Substitutions in an antibody Fv designed against a bacterial nucleotidyltransferase domain protein

The target is a bacterial polymerase beta nucleotidyltransferase domain-containing protein, possibly represented here by a single domain. All structures and binding effects described below are computed, and none is measured.

Target sequence: MISDTEREAIIQCARKFGASRVYLFGSCTQKERGYHDIDIAVEGIPPHRFFKFYAEVMRQLNQPVDVIDLSEQNPLAQLVKERGIVIYG

Starting design: VH: EVQLVESGGGLVRPGRSLRLSCTVSGFTFSLYRMSWVRQAPGKGLEWISFIRPTALGGTKEYAASVKGRFTISRDDSKNIAYLQMNSLKTEDTAVYYCTRDQTGSGSPHSPALMDVWGQGTTVTVSS VL: DIQMTQSPSSLSASVGDRVTITCRTSQDIDYLTAWYQQKPGKAPKLLIFDKEYLMTGVPSRFSGSGSGTVFTLTISSLQPEDFAAYYCQQDNGLLFTFGQGTRLEIK

The two are predicted to dock like this:
């Protein structure tokens, strides 16, 4: 599981960019130690702002991060929602 | 950790075919667009093709230099992307890299970064 | 059809120098531009995306800027590990274009 500091940074970025929901998924959702990547998925950010959001999350987190842009009608969202944890929204 | 491993390169004669594979691990492959990029000896990078996520229609694009001869595909259940190269020419001699493309998933026209690259596999087309 | 011209095609410099590599496009683009570094025998590595944002782990001596048709990569104080090939790239959502590359060599 990601640290409280990391989680708060992601939430602050989500608020700044107007995200409607953020999911955490992948190995960082497990309690195990030693994960190297943070996988998040975000809904509600306009496409022209997505890479700015990605850059800000990357800057706040001093670890590798993958960010997937979703919409509520995006078929990829179902896969993420089945295995992810909502951390914002 | 995110990894891409290309395989299937080799020496072939002009007019023959090869299939390259890109085996991926460490990320949810089905969510990502994948590209192939090649580099001829001593030359720069040339994008070849990409394939979008299957849930977004699995649509494909090709550079003009390979359109009609190369086919990109993916098997999400195996975490493999493929490049089928038919009617090979000597000018197809290159190192072939696969890439993971970081895109916004809400639009088929979203721009992308090639944020992870494989090590490459070498294709030599010679008589 | 968008063309990219990267300059210079090669550059000799010394450790500690400041260098600038320029990429020009044939059309004004508001889309993503990126810079890649490639060392001999290795795969390219993404350095900078969306004109100015550094990938995690890229040293702060690298910076990017640009608008309209001109984009630059600057290395403020060259280190020995920076001698490599550099490529600009743009993506308009349909087709991708790389610049022809800049080979940065030690003087």
């Amino acid at each position: 599981m990601i640290s409280d500091t990391e989680r708060e940074a992601i939430i602050q970025c989500a608020r700044k960019f107007g995200a409607s929901r953020v999911y955490l998924f992948g190995s960082c959702t497990q309690k195990e130690r030693g994960y190297h990547d943070i996988d998040i998925a975000v809904e509600g950010i306009p496409p022209h702002r997505f890479f700015k959001f990605y850059a800000e999350v990357m800057r706040q987190l001093n670890q590798p991060v993958d960010v997937i842009d979703l919409s509520e009608q995006n078929p990829l969202a179902q896969l993420v929602k089945e295995r992810g944890i909502v951390i914002y929204g | 950790e995110v990894q891409l491993v290309e395989s299937g390169g080799g020496l072939v004669r002009p007019g023959r075919s090869l299939r390259l594979s890109c085996t991926v691990s460490g990320f949810t492959f089905s969510l990502y667009r994948m590209s192939w990029v090649r580099q001829a000896p001593g030359k720069g990078l040339e994008w070849i093709s990409f394939i979008r996520p299957t849930a977004l229609g699995g649509t494909k694009e090709y550079a003009a230099s390979v359109k009609g001869r190369f086919t990109i595909s993916r098997d999400d259940s195996k975490n493999i992307a493929y490049l089928q190269m038919n009617s090979l020419k000597t000018e197809d001699t290159a190192v072939y890299y696969c890439t993971r493309d970081q895109t916004g998933s809400g639009s088929p026209h979203s721009p992308a970064l090639m944020d992870v690259w494989g090590q490459g596999t070498t294709v030599t087309v010679s008589s | 059809d968008i063309q990219m011209t990267q300059s210079p095609s090669s550059l000799s410099a010394s450790v500690g120098d400041r260098v600038t590599i320029t990429c020009r496009t044939s059309q004004d683009i508001d889309y993503l531009t990126a810079w890649y570094q490639q060392k001999p025998g290795k795969a390219p590595k993404l350095l900078i995306f969306d004109k100015e944002y550094l990938m995690t782990g890229v040293p702060s001596r690298f910076s990017g800027s640009g608008s309209g048709t001109v984009f630059t990569l600057t290395i403020s104080s060259l280190q020995p590990e920076d001698f490599a090939a550099y490529y600009c790239q743009q993506d308009n959502g349909l087709l991708f274009t790389f610049g022809q590359g800049t080979r940065l060599e030690i003087k």

Residues are numbered sequentially along each chain, without an antibody numbering scheme. In the starting design, VH L31 lies against a hydrophobic patch formed by target F25, I68, L76 and V80. VH Y32 also meets target I68, while VH P53, A55 and L56 gather around target L76. From CDR-H3, VH Q102 and S105 hydrogen-bond to the target backbone at V67 and D69, respectively. VH R100 forms a salt bridge with target D66, which also has the like-charged VH D115 nearby. Along a target helix, F51 meets VH L113 and VL L32, and the Y54, A55 and M58 surface is covered by the framework residue VL F49, assisted by VL Y53, M55 and T56.

1. VL Y53R lowers predicted affinity relative to the starting design, which stays the reference, the best design so far. The tyrosine rests against target A55, whereas the arginine design cannot be placed reliably on the target. A flexible, charged side chain may be a poor replacement for a ring over this small nonpolar residue.

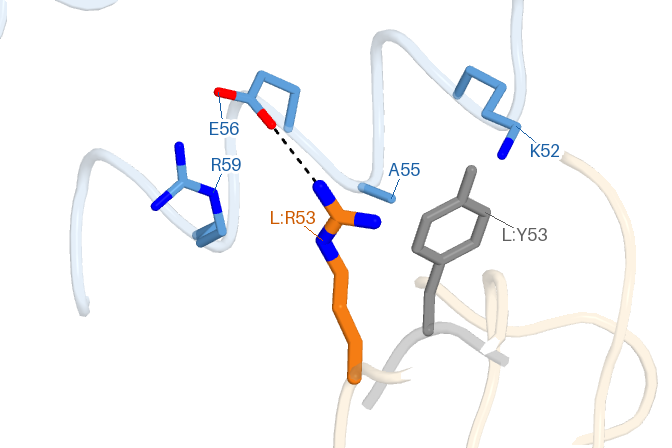
VL Y53R beside target K52, A55, E56 and R59, with the old side chain gray, the new one orange and target residues blue. Dashes in these pictures mark polar contacts in a single prediction; only those that persist from model to model count as bonds in the text.

2. VH Y32N, R100I and S105R together are predicted to destabilize the complex. They replace a ring touching target I68, the salt-bridge partner of target D66 and a serine bonded to the backbone of target D69. No dependable binding geometry emerges, and any of these changes could be responsible.

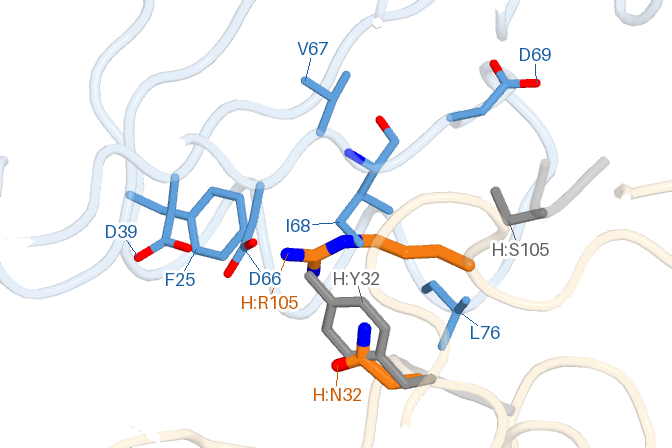
VH S105R and Y32N, overlaid on the reference pose, near target F25, D66, I68 and D69.

3. VH G104S with S105G gives a better predicted binder, which becomes the reference. VH S104 settles against target F50 and F51, which the glycine only grazed, and VH Q102 also gains contact with target F51. VH G105 hydrogen-bonds to target D69 through the backbone, so a link there survives without the serine. Fuller contact with the aromatic rings is a plausible source of the gain, though neither substitution is tested alone.

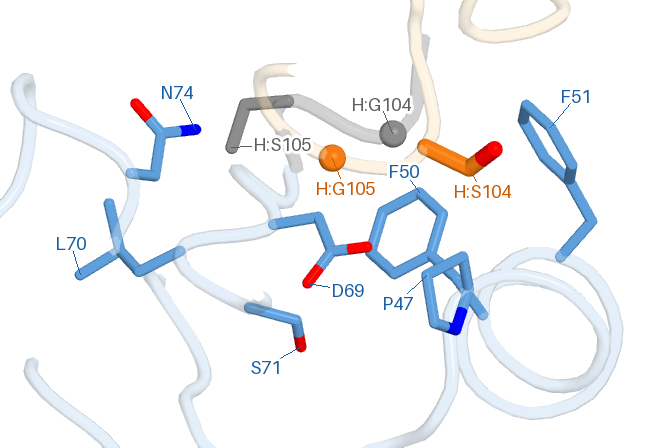
VH G104S and S105G with target F50, F51, D69 and neighboring residues.

4. With VH P53A and VL F49V, predicted affinity is lower. The alanine gives up the proline's contact with target L76, and VH L31 loses touch with target L79. Where the phenylalanine spans target F51, Y54, A55 and M58, valine reaches only F51. Both smaller side chains leave nonpolar surface less covered, and a new hydrogen bond from VH D115 to target Y54 apparently does not compensate.

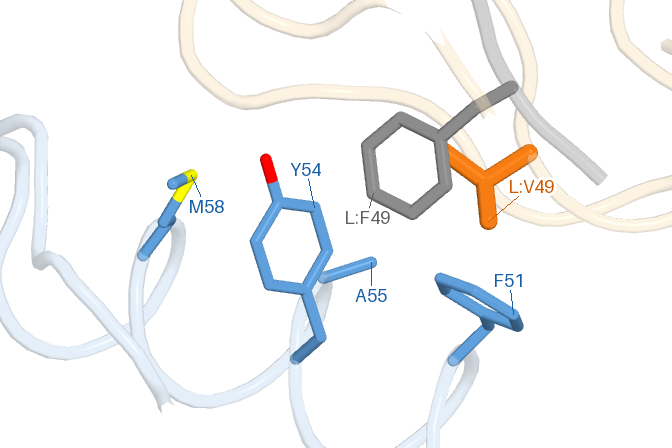
VL F49V facing target F51, Y54, A55 and M58.

5. VL T56F and N92D are predicted to stabilize the complex greatly, and both are carried forward. In the reference, VL T56 contacts target Q63; the phenylalanine extends across target M58, N62, Q63 and P64. VL position 92 makes no lasting contact before or after. The broad ring is therefore the likelier contributor, although its effect is not isolated. The gain comes despite VH Q102 losing its packing against target F51 and Y54.

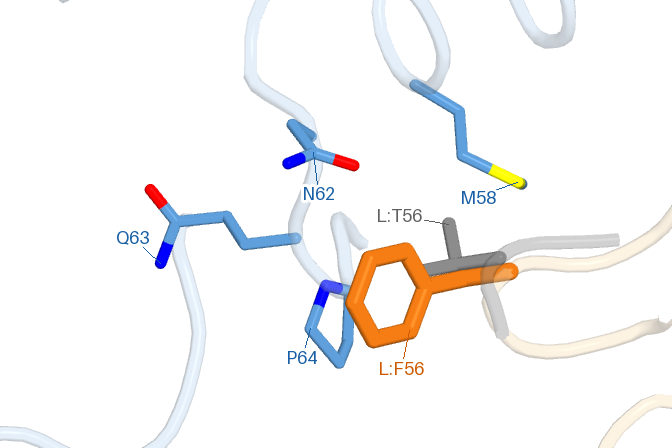
VL T56F alongside target M58, N62, Q63 and P64.

6. VH G105Y leaves predicted affinity about the same, and the reference keeps its glycine. The tyrosine maintains a backbone hydrogen bond with target D69 and adds contact with target I68 and L76. A large side chain can thus fit here, but the extra contact brings no clear benefit.

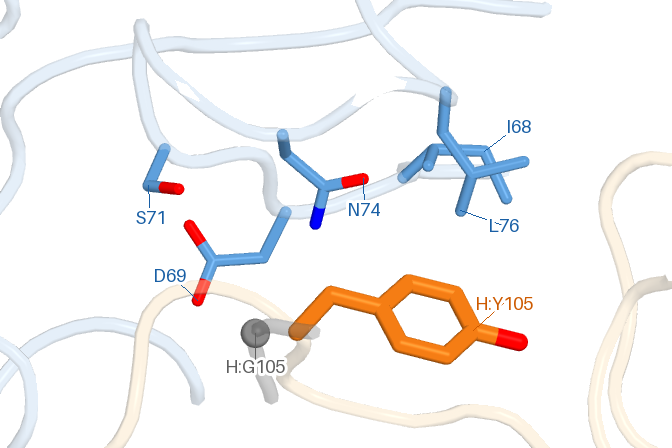
VH G105Y among target I68, D69, S71, N74 and L76.

7. Predicted affinity is higher with VH P111R, and this design becomes the reference. Proline and arginine alike only skim target F51, so the contacts do not explain the improvement. An effect on the shape or charge of CDR-H3 is possible.

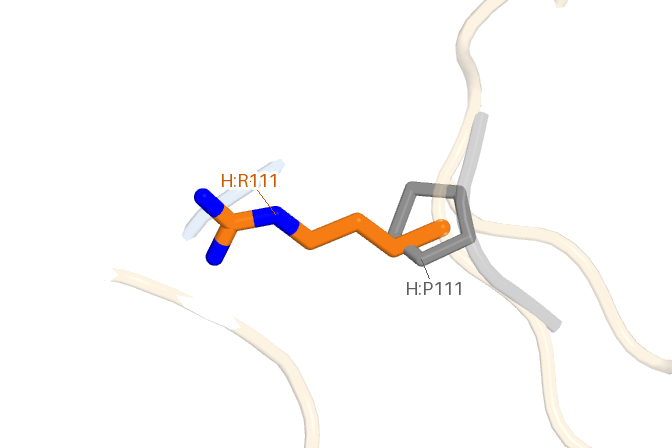
VH P111R, with no target residue close enough to be drawn.

8. VL I29T makes no appreciable difference to predicted binding and is not retained. Neither the nonpolar isoleucine nor the more polar threonine steadily engages the target from this CDR-L1 position.

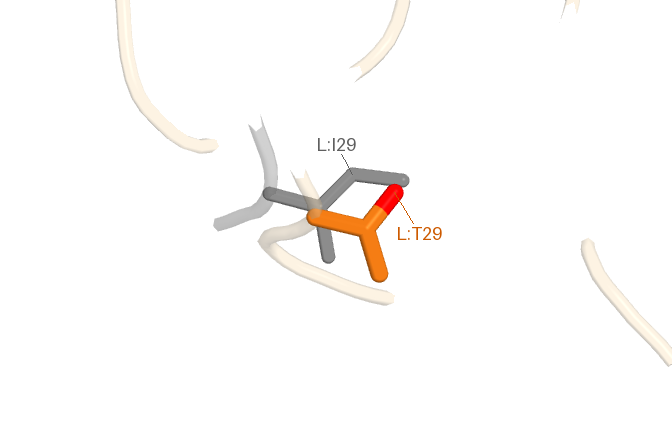
VL I29T, with no target residue near enough to appear.

9. Combining VH D115A with VL Y53M and L94Y gives a much poorer predicted binder. The alanine removes a negative charge near target D66, the methionine preserves contact with target K52 and A55, and VL position 94 stays out of steady contact. VL D50 even gains a salt bridge to target K52. These contacts do not account for the loss, which might reflect a structural role for one of the replaced side chains or a preference for a ring at VL position 53.

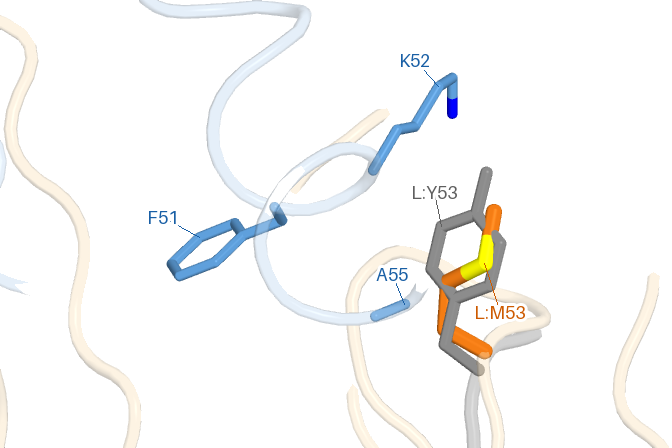
VL Y53M next to target F51, K52 and A55.

10. VH L31W, G105S and S107D are predicted to destabilize the complex strongly. Tryptophan keeps the leucine's contacts with target L76, L79 and V80 but loses F25 and I68, suggesting that its bulk fits the patch poorly. VH S105 lacks the glycine's hydrogen bond to target D69, and VH D107 loses a faint contact with target E72, perhaps through charge repulsion. VH A55 also replaces VH P53 against target L76. The share of each substitution is unresolved.

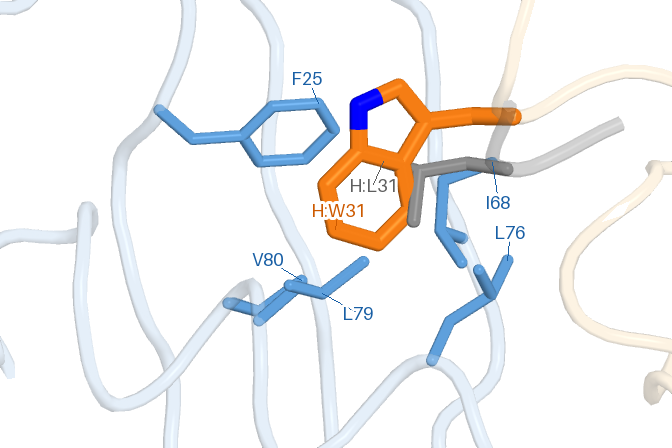
VH L31W at target F25, I68, L76, L79 and V80.

11. VH D101L and L113I, together with VL L95R, raise predicted affinity, and all enter the reference. Isoleucine meets target F51 as leucine did, while the other substituted positions have no persistent target contact. The visible change lies elsewhere in CDR-H3, where the backbone of VH G106 now hydrogen-bonds to the backbone of target S71 and to target E72. The substitutions may act indirectly, by adjusting how the loop sits.

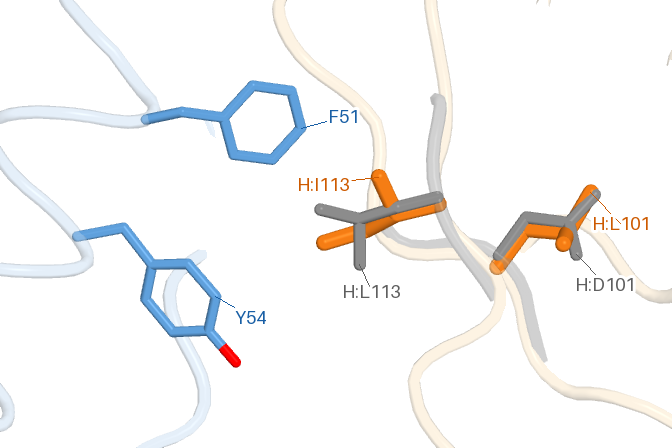
VH L113I and D101L with target F51 and Y54.

12. VH P53A on its own yields a poorer predicted binder. The proline ring lies against target L76, which alanine scarcely reaches, and renewed contact between VH Q102 and target Y54 does not make up the difference. This isolates one substitution from design 4. Proline probably contributes nonpolar contact, and may also help hold CDR-H2 in shape.

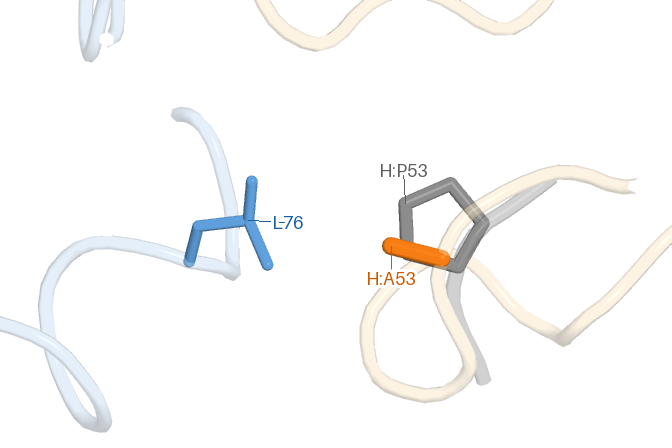
VH P53A beside target L76.

13. Predicted affinity is far lower with VH S107K and VL F49K. The serine only brushes target E72, but the phenylalanine covers target F51, Y54, A55 and M58. Placing a charge against that largely hydrophobic surface is the more likely cause. This remains an inference, since the substitutions come together and the design has no reliable modelled placement.

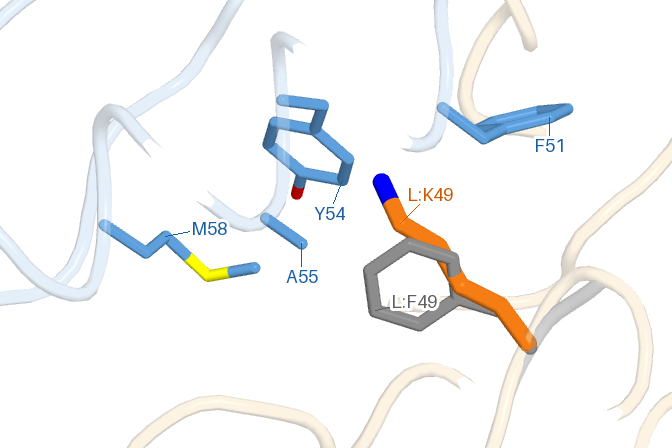
VL F49K, overlaid on the reference pose, with target F51, Y54, A55 and M58.

14. VH S107T with VL D50G is a comparable predicted binder, and the reference stands. Threonine makes fuller contact with target E72, VH Q102 meets target Y54, and VL Y31 reaches target H48. In exchange, VL G50 loses most of the aspartate's contact with target F51, and VH G106 loses its bond to target S71. The gains and losses may roughly cancel.

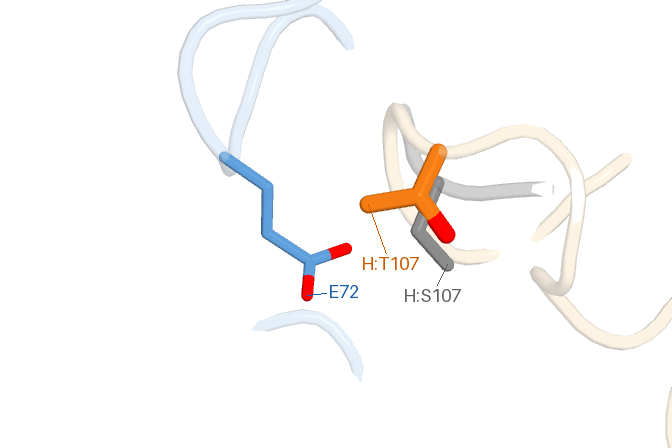
VH S107T next to target E72.

15. VH L56Y and G105N together lower predicted affinity sharply. The tyrosine retains contact with target P75 and L76 and adds a hydrogen bond to target N74, while the asparagine lies against target D69 and keeps the backbone bond to it. However, VH G106 no longer bonds to target S71 or E72. Disturbance of CDR-H3 may outweigh the added contacts, though neither substitution can be singled out.

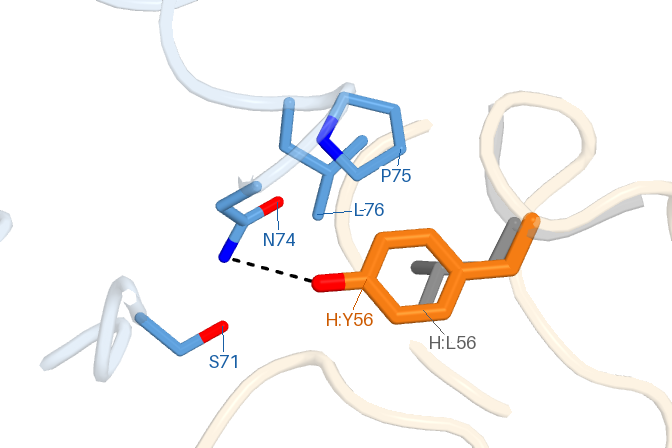
VH L56Y near target S71, N74, P75 and L76.

16. VH G105R alone is predicted to destabilize the complex severely. The arginine reaches target P47, but the backbone hydrogen bond to target D69 disappears, along with those from VH G106 to target S71 and E72. Size alone is an unlikely explanation, because tyrosine is tolerated here in an earlier reference. Accommodating arginine seems instead to shift the loop backbone away from its partners.

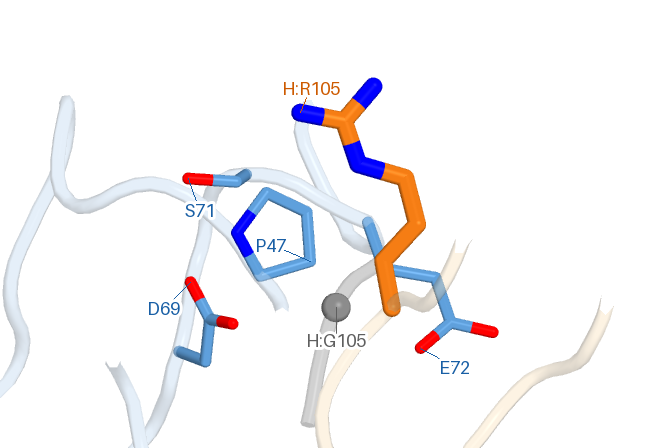
VH G105R with target P47, D69, S71 and E72.

17. With VL L54A, predicted affinity is essentially unchanged, and the leucine stays. Either residue makes only glancing contact with target M58, so this CDR-L2 side chain appears to contribute little.

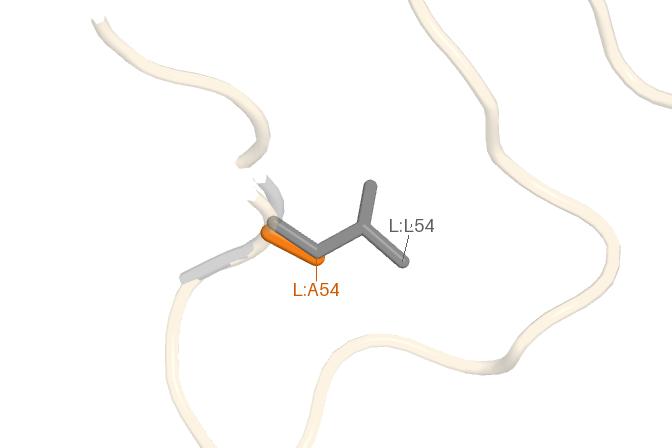
VL L54A, with no target residue within drawing distance.

18. VH R100K and G105K, combined with VL Y53A, make a far poorer predicted binder. VH K100 preserves the salt bridge to target D66, and VH K105 keeps the backbone bond to target D69 while touching target E72. Yet VH G106 again loses its bonds to target S71 and E72. The alanine also gives up the tyrosine's coverage of target F51, K52 and A55, leaving only a trace of contact with A55. Either loss could matter, and a new salt bridge from VL D50 to target K52 does not rescue the design.

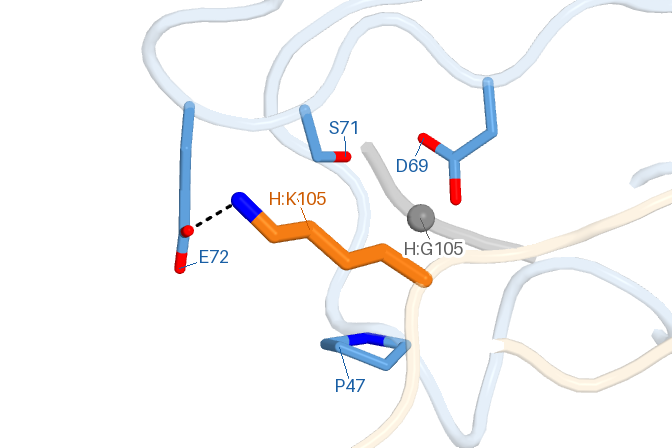
VH G105K among target P47, D69, S71 and E72.

The best design overall is design 11, a far better predicted binder than the starting design, with a confidently modelled interface. It carries VH D101L, G104S, S105G, P111R and L113I, and VL T56F, N92D and L95R.

Final design: VH: EVQLVESGGGLVRPGRSLRLSCTVSGFTFSLYRMSWVRQAPGKGLEWISFIRPTALGGTKEYAASVKGRFTISRDDSKNIAYLQMNSLKTEDTAVYYCTRLQTSGGSPHSRAIMDVWGQGTTVTVSS VL: DIQMTQSPSSLSASVGDRVTITCRTSQDIDYLTAWYQQKPGKAPKLLIFDKEYLMFGVPSRFSGSGSGTVFTLTISSLQPEDFAAYYCQQDDGLRFTFGQGTRLEIK

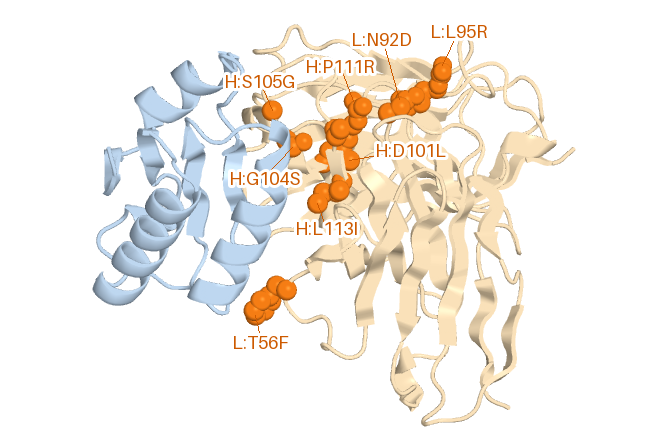
The whole final complex, with the target pale blue, the binder pale orange and side chains that differ from the start as orange spheres.

Against this target, the predictions favor broad nonpolar coverage of the helix bearing F51, Y54, A55 and M58. Aromatic residues at VL 49 and 53 supply it, supported by VL L32 and M55 and by VH S104 and I113. A phenylalanine at VL 56, part of the largest gain, extends the interface over target N62, Q63 and P64. On the patch around target L76, the favored arrangement has leucines at VH 31 and 56 and proline at VH 53, with VH Y32 against target I68.

The predictions also favor a CDR-H3 that pairs a positive residue at VH 100 with target D66, bonds VH Q102 to the backbone of target V67, and presents the backbone of glycines at VH 105 and 106 to target D69, S71 and E72. Arginine at VH 111 helps despite making little contact. The substitutions to avoid are arginine at VH 105 or VL 53 and alanine at VH 53. Combined substitutions also argue, less directly, against small or charged residues at VL 49 and tryptophan at VH 31. Added side-chain contacts are not predicted to pay off when the backbone bonds of VH G106 are lost.